User: The target is a carbohydrate-binding protein from Actinomycetes, and the sequence here may be only one domain of it. The binder is a 63-residue minibinder.

Target: MGNSRAGGSHKLGCACRWGPTRSAAPPSEQTLKFRVTDGAANDEVSVHVTVRPHGTPVGEKVEAEAYVAQHGWIDGGANFIESNASASGGKNVGWTAAGNWLQYRVDVAEAGTDDVELRAANGTGAVATDAVSLRDASGAVLAKVSVPDTGGWATYQSIHAQVTVPAGDQVITLFCETGGFNLDYLRLTTP

Starting binder: MIELEGKLTKENGISTLVIEFEDPKTKKKDSITIKADEFTPEVIEFVIESLKMVFKGSKVEYI

What does the site look like, and how does the starting design sit on it?

Reply: The site centers on a target strand from Glu29 to Asp38, with greasy residues (Leu32, Phe34, Val36) interspersed with charged ones (Glu29, Lys33, Arg35). Beside it lie the strand residues Val68 to His71, along with Trp101 and Gln103, and loops around Gly39 to Pro53 and Gly72 to Gly77. In the starting model, the binder's strands 1 and 4 make backbone hydrogen bonds to the central target strand, its strand 3 does the same along Val68 to Gly72, and its helix covers Phe34, Trp101 and the valines nearby. All of this is calculated: the structures and every verdict on binding come from computation, and none has been measured.

User: Start with binder strand 4. I would appreciate it if you could let me know whether the E61K substitution tends to improve or spoil binding to the target.

Reply: It tends to spoil it, by prediction. In the incumbent, Glu61 forms a salt bridge with target Arg35, and its backbone hydrogen-bonds to the same residue. With lysine, the model doesn't settle on a reliable pose. The likely reason is charge: lysine puts a positive group where the target already has one.

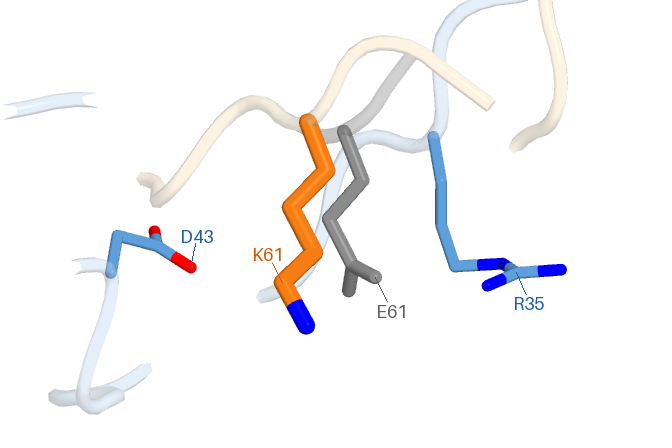
Close-up of E61K, with the old side chain in gray, the new one in orange and target residues Arg35 and Asp43 in blue. These views use one predicted model apiece and draw its polar contacts as dashes; the discussion ignores those that don't recur across predictions.

User: Classify the effect of S58A, at the start of that strand, on binding to the target as increased, decreased, or unchanged.

Reply: Decreased, and by a large predicted margin. Ser58 hydrogen-bonds to target Asp38 in the incumbent. Alanine has no hydroxyl with which to do so, and the variant has no dependable pose. Losing that bond may contribute, though one hydrogen bond is a thin explanation for so big a drop.

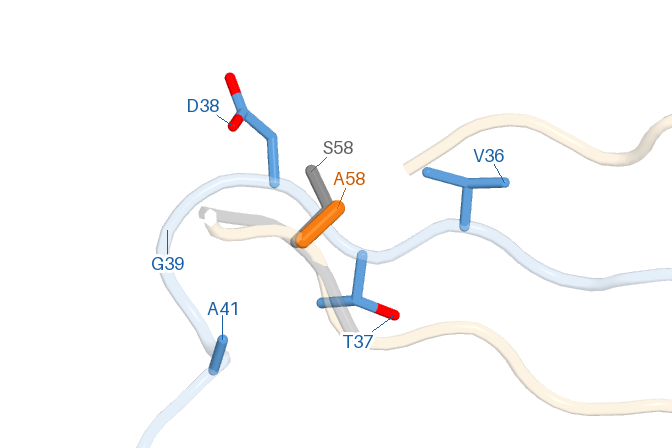
Close-up of S58A, laid onto the earlier design's pose, with target residues Val36, Thr37, Asp38, Gly39 and Ala41.

User: Would you keep the Y62M variant or drop it?

Reply: Drop it; predicted binding suffers. Tyr62, also on strand 4, lies against target Leu32 and Phe34. Methionine is greasy too, yet the model can't place this variant with confidence. An inference is that the flat aromatic ring suits this patch better than a flexible chain.

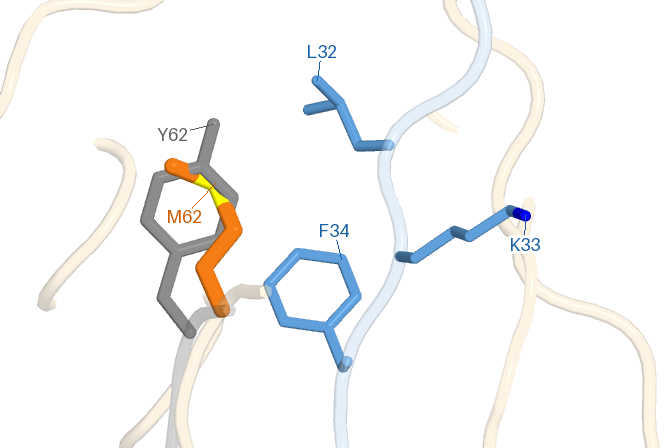
Close-up of Y62M, with target residues Leu32, Lys33 and Phe34.

User: Is K35F, on binder strand 3, expected to increase the affinity of the binder for the target?

Reply: No; a large decrease is expected. Lys35 rests against target Tyr67, while its backbone hydrogen-bonds to Val68. Phenylalanine could in principle meet a tyrosine well, but no trustworthy pose emerges. Perhaps the long, positively charged chain matters here, and phenylalanine gives up that charge.

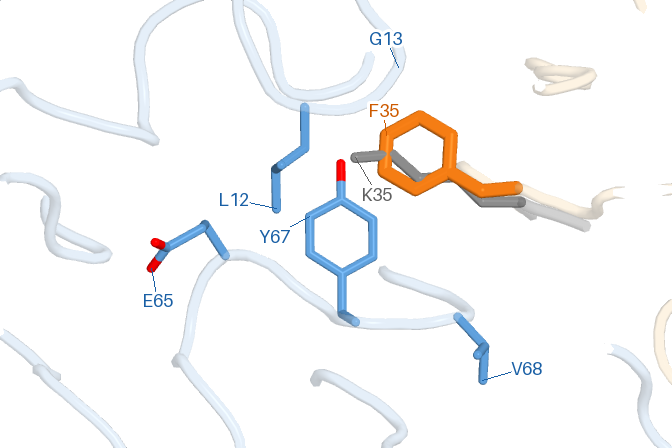
Close-up of K35F, laid onto the earlier design's pose, with target residues Leu12, Gly13, Glu65, Tyr67 and Val68.

User: Let me know, please, whether I63P, at the binder's last residue, tends to improve or spoil binding.

Reply: The prediction is that it tends to spoil it. Ile63 hydrogen-bonds through its backbone to target Lys33, and its side chain covers Lys33, Phe34 and Arg35. The proline variant yields no pose to rely on. Proline lacks the backbone N-H that other residues have and is more rigid, which probably suits this backbone-paired end poorly.

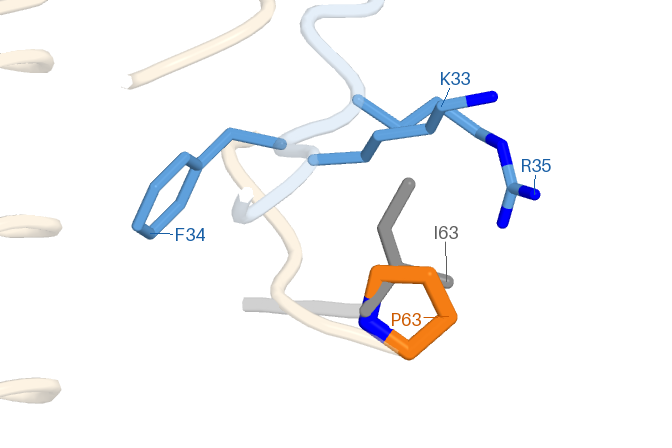
Close-up of I63P, with target residues Lys33, Phe34 and Arg35.

User: On binder strand 1, classify the effect of L4Y as increased, decreased, or unchanged.

Reply: Decreased, with a large predicted loss. Leu4 pairs through its backbone with target Phe34 and sets its side chain against Val36. With tyrosine, the model loses its confidence in the pose. A plausible cause is size: the ring is bulkier than leucine and carries a polar hydroxyl into a greasy contact.

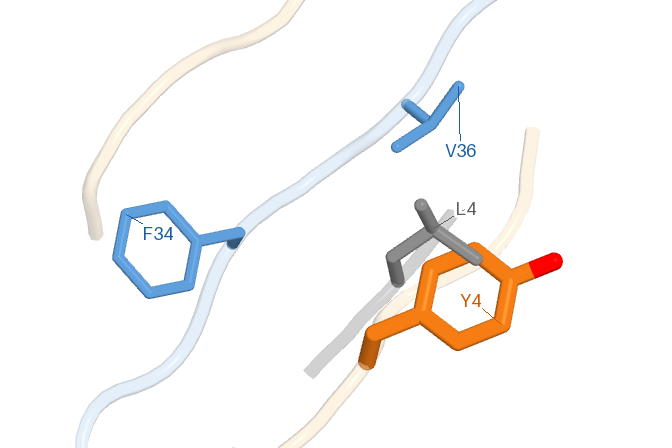
Close-up of L4Y, with target residues Phe34 and Val36.

User: Would you keep E5Q, the next residue along, or drop it?

Reply: Either way; predicted binding doesn't shift, so the incumbent stays. Glu5 touches target Thr31 and Lys33, and glutamine, nearly the same size, touches both as well. The negative charge therefore seems to add little here. The Ser58 bond to Asp38 also disappears in this model without a penalty, so that bond alone is unlikely to explain the S58A result.

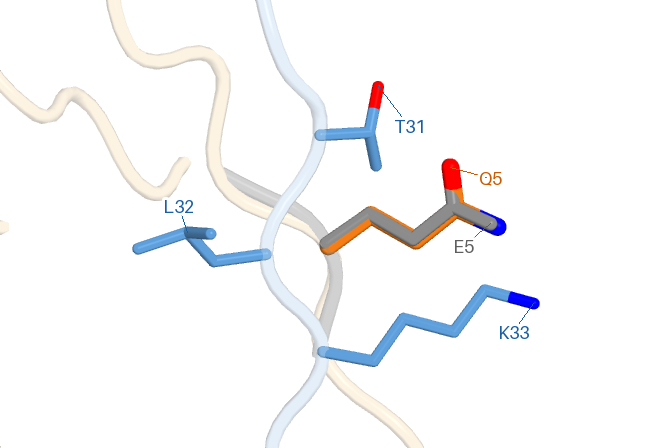
Close-up of E5Q, with target residues Thr31, Leu32 and Lys33.

User: Back to position 61. Is E61Q expected to increase the affinity of the binder for the target?

Reply: No; no change is expected, and the incumbent stays. Glutamine gives up the salt bridge with target Arg35 but keeps the backbone hydrogen bond to it. Taken with E61K, this suggests that a neutral side chain is tolerated beside Arg35, while a positive one is not.

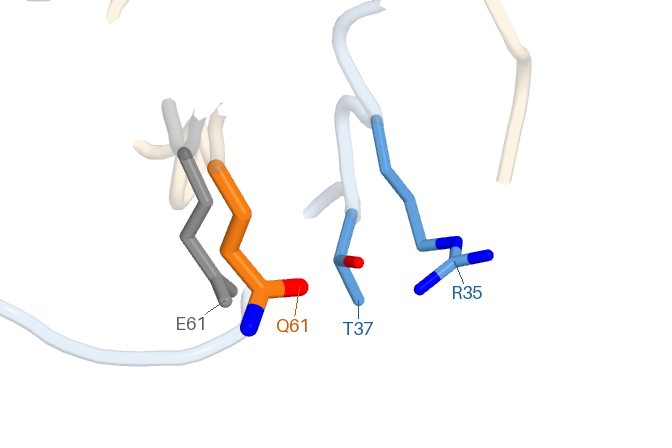
Close-up of E61Q, with target residues Arg35 and Thr37.

User: And position 35 again: does K35D tend to improve or spoil binding?

Reply: It tends to spoil it, badly, according to the prediction. Lys35 has the same role as before, against target Tyr67 and paired with Val68, and aspartate leaves no confident placement. Aspartate is short and reverses the charge. Since neither it nor phenylalanine is accepted, the position appears to favor lysine's long, positive chain.

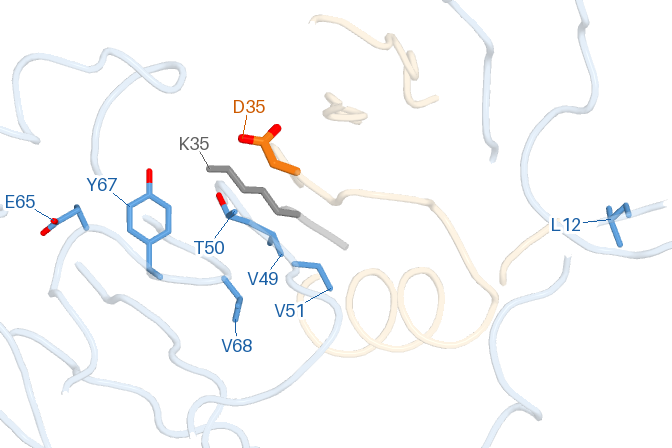
Close-up of K35D, with target residues Leu12, Val49, Thr50, Val51, Glu65, Tyr67 and Val68.

User: Now the helix. Classify the effect of I44S as increased, decreased, or unchanged.

Reply: Decreased, by prediction. Ile44 only grazes target Leu32 and Phe34, and serine makes no steady contact at all. Other contacts rearrange: Leu17 leaves Phe34, Phe46 leaves Gln103 and Gly57 loses its backbone bond to Gly39, while Leu4, Ser31 and Val60 each pick up a contact. Replacing a greasy side chain with a small polar one probably weakens the helix's hold here.

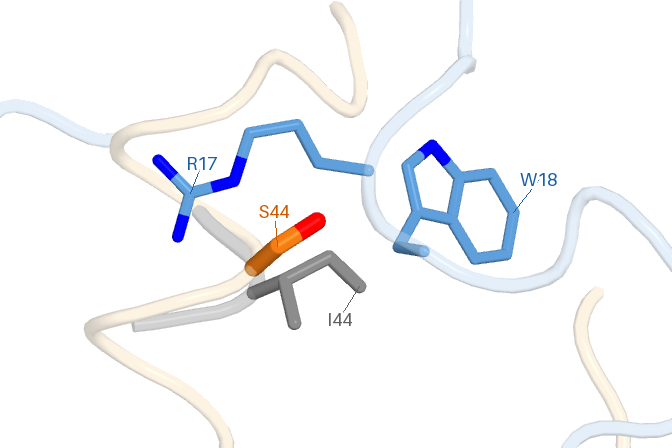
Close-up of I44S, with the old binder laid onto the new pose and target residues Arg17 and Trp18 drawn.

User: Would you keep the E49S variant or drop it?

Reply: Keep it; predicted binding improves, and this becomes the incumbent. Glu49, on the helix, merely skims target Val45, Ser46 and Val47, and Ser49 has no lasting contact. Elsewhere, Ser31 loses a hydrogen bond to the backbone of Trp73. The contacts don't account for the gain; removing a charge that has no partner on the target is one possibility.

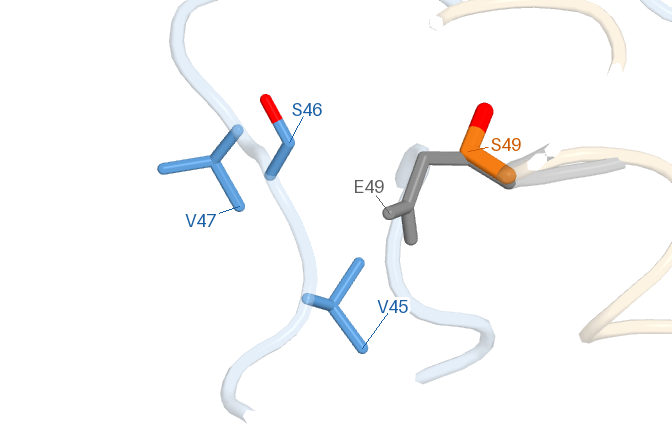
Close-up of E49S, with target residues Val45, Ser46 and Val47.

User: Is S50N, right beside it, expected to increase the affinity of the binder for the target?

Reply: Yes, an increase is expected, and S50N joins E49S in the incumbent. Ser50 scarcely reaches target Trp101 and Gln103, whereas Asn50 hydrogen-bonds to both. The longer, polar amide side chain is the likely reason. Ser31 also gains a bond to Gln70, while Lys7 loses its salt bridge with Glu29.

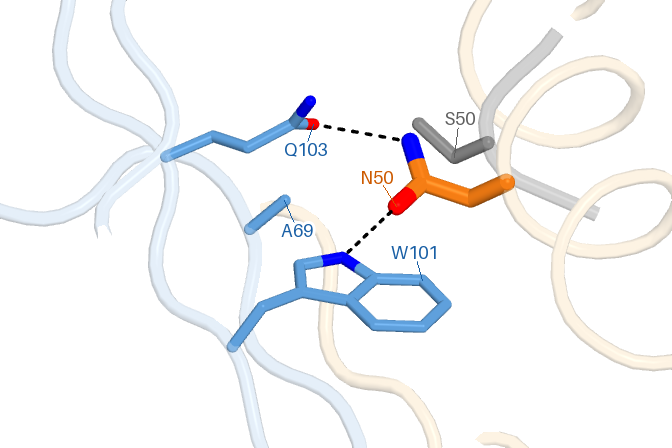
Close-up of S50N, with target residues Ala69, Trp101 and Gln103.

User: At position 5 once more, does E5K tend to improve or spoil binding?

Reply: It seems to do neither, by prediction, so the incumbent stands. Lys5 keeps contact with target Thr31 but not with Lys33, and Ser31's bond to Gln70 goes too. Glutamate, glutamine and lysine all come out about equal, so charge at this position appears to matter little.

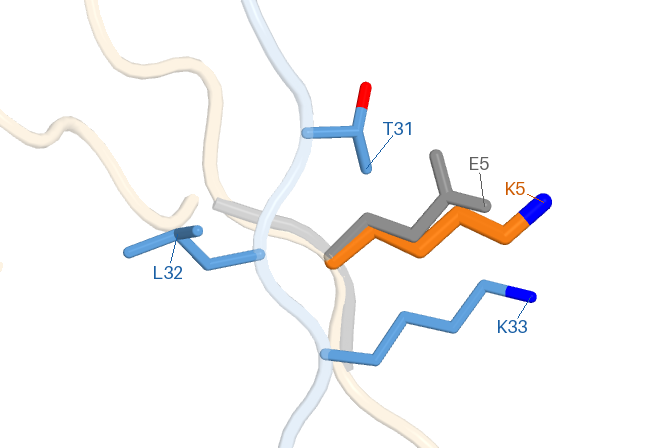
Close-up of E5K, with target residues Thr31, Leu32 and Lys33.

User: Classify the effect of K52I, on the helix, as increased, decreased, or unchanged.

Reply: Increased, by prediction, so the incumbent now carries E49S, S50N and K52I. Lys52 has only a glancing contact with target Glu44, while Ile52 settles against Asn42. Around it, Lys59 gains a backbone bond to Ala40 and a contact with Asn42, and the backbone of Val60 bonds to Asn42; Ser31 loses its bond to Gln70. A compact greasy side chain probably fits closer to this loop than a long charged one.

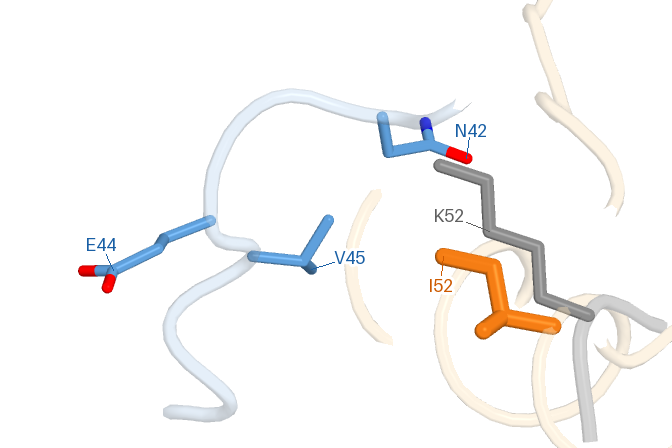
Close-up of K52I, with target residues Asn42, Glu44 and Val45.

User: Would you keep F46E, also on the helix, or drop it?

Reply: Drop it; predicted binding suffers heavily. Phe46 fills a largely greasy pocket formed by target Val47, Val49, Val68, Ala69, Gln103 and Val171. Glu46 touches Val51 and gains a salt bridge with Arg105, but gives up that whole set. The new charge pair apparently can't repay the loss of a large nonpolar ring. Asn50's bond to Trp101 and Ile34's contact with Ala69 vanish as well.

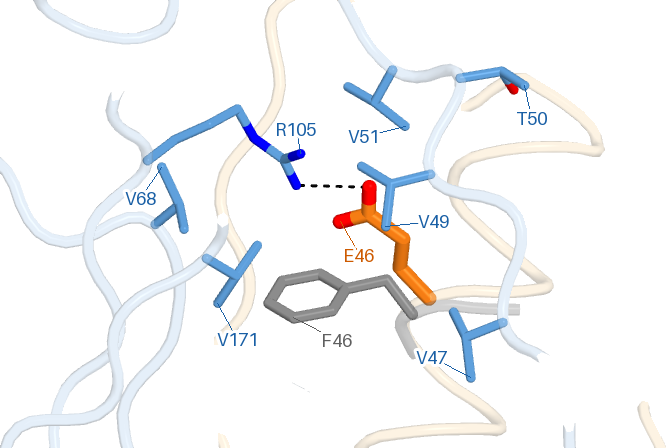
Close-up of F46E, with target residues Val47, Val49, Thr50, Val51, Val68, Arg105 and Val171.

User: Is S31W, on strand 3, expected to increase the affinity of the binder for the target?

Reply: No; no change is expected, and the incumbent stays. Both serine and tryptophan bond through the backbone to target Gly72 and touch Ile74. The much larger ring gains no additional lasting contact, which may be why it brings no predicted benefit.

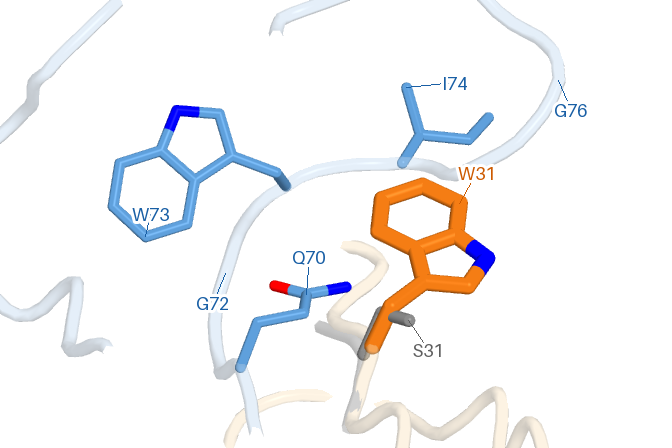
Close-up of S31W, with target residues Gln70, Gly72, Trp73, Ile74 and Gly76.

User: Does E45L, at the start of the helix region facing the valines, tend to improve or spoil binding?

Reply: It tends to spoil it, with a large predicted loss. Glu45 just grazes target Val45, and Leu45 just grazes Val47. Lys10 also loses its backbone bond to Ser28, but S31W loses that too without harm. The contacts don't explain the size of this drop.

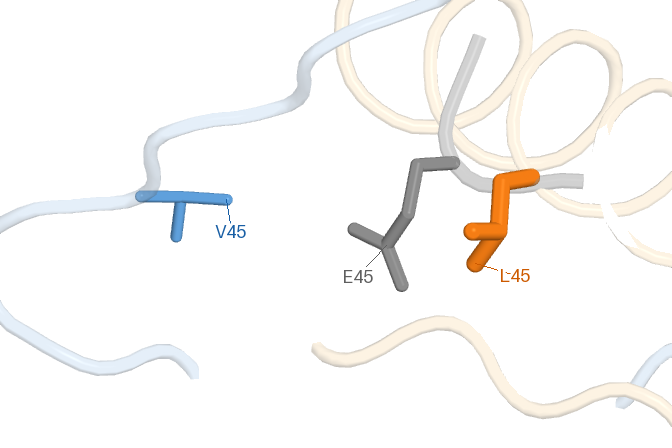
Close-up of E45L, with target residue Val45.

User: On strand 2, classify the effect of E20Q as increased, decreased, or unchanged.

Reply: Unchanged, by prediction, so the incumbent is kept. Glu20 sits near target Asp75, which has the same charge. Gln20 removes that clash and hydrogen-bonds to the backbone of Ile74 and Asp75, and Asp30, Ser31 and Lys29 gain contacts nearby. Lys10 loses its bond to Ser28. Why the added contacts bring no predicted gain isn't clear from the model.

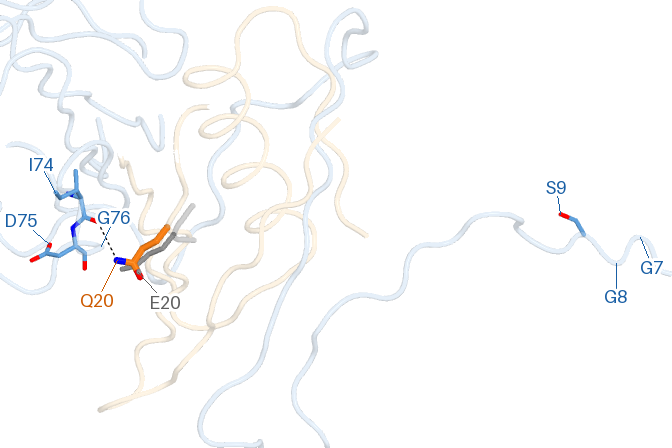
Close-up of E20Q, with target residues Gly7, Gly8, Ser9, Ile74, Asp75 and Gly76.

User: Which design comes out on top overall, and what is its sequence?

Reply: The best is the incumbent with E49S, S50N and K52I, predicted to bind far better than the starting design, with a confident modelled interface.

Final binder: MIELEGKLTKENGISTLVIEFEDPKTKKKDSITIKADEFTPEVIEFVISNLIMVFKGSKVEYI

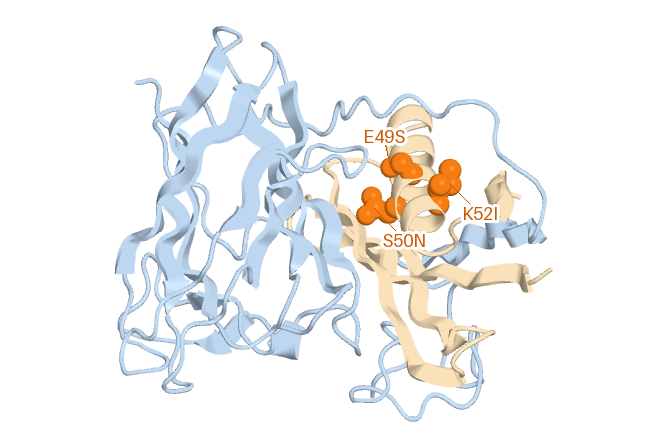
The whole final complex, with the target in pale blue, the binder in pale orange and the side chains that differ from the start as orange spheres.

User: So what does this target want from a binder?

Reply: The predictions favor keeping the strand framework and refining the helix. On binder strand 1, position 4 favors leucine over tyrosine against target Val36, while position 5 accepts glutamate, glutamine or lysine. On strand 3, keep a long, positive lysine at 35 by Tyr67; both phenylalanine and aspartate are heavily penalized. Position 31 takes serine or tryptophan equally.

On strand 4, keep tyrosine at 62 over Leu32 and Phe34, and avoid a positive charge at 61 beside Arg35, where glutamate and glutamine do equally well. Keep serine at 58, though its bond to Asp38 doesn't fully explain why, and avoid proline at 63.

On the helix, position 46 needs a large greasy ring for the valine-lined pocket, not a charge, and 44 favors isoleucine over serine. Asparagine at 50 can bond to Trp101 and Gln103, and isoleucine at 52 can rest against Asn42. Serine is favored over glutamate at 49, and glutamate over leucine at 45, but the contacts don't settle the reason for either. A new contact alone is no promise of a gain, as E20Q and F46E both show.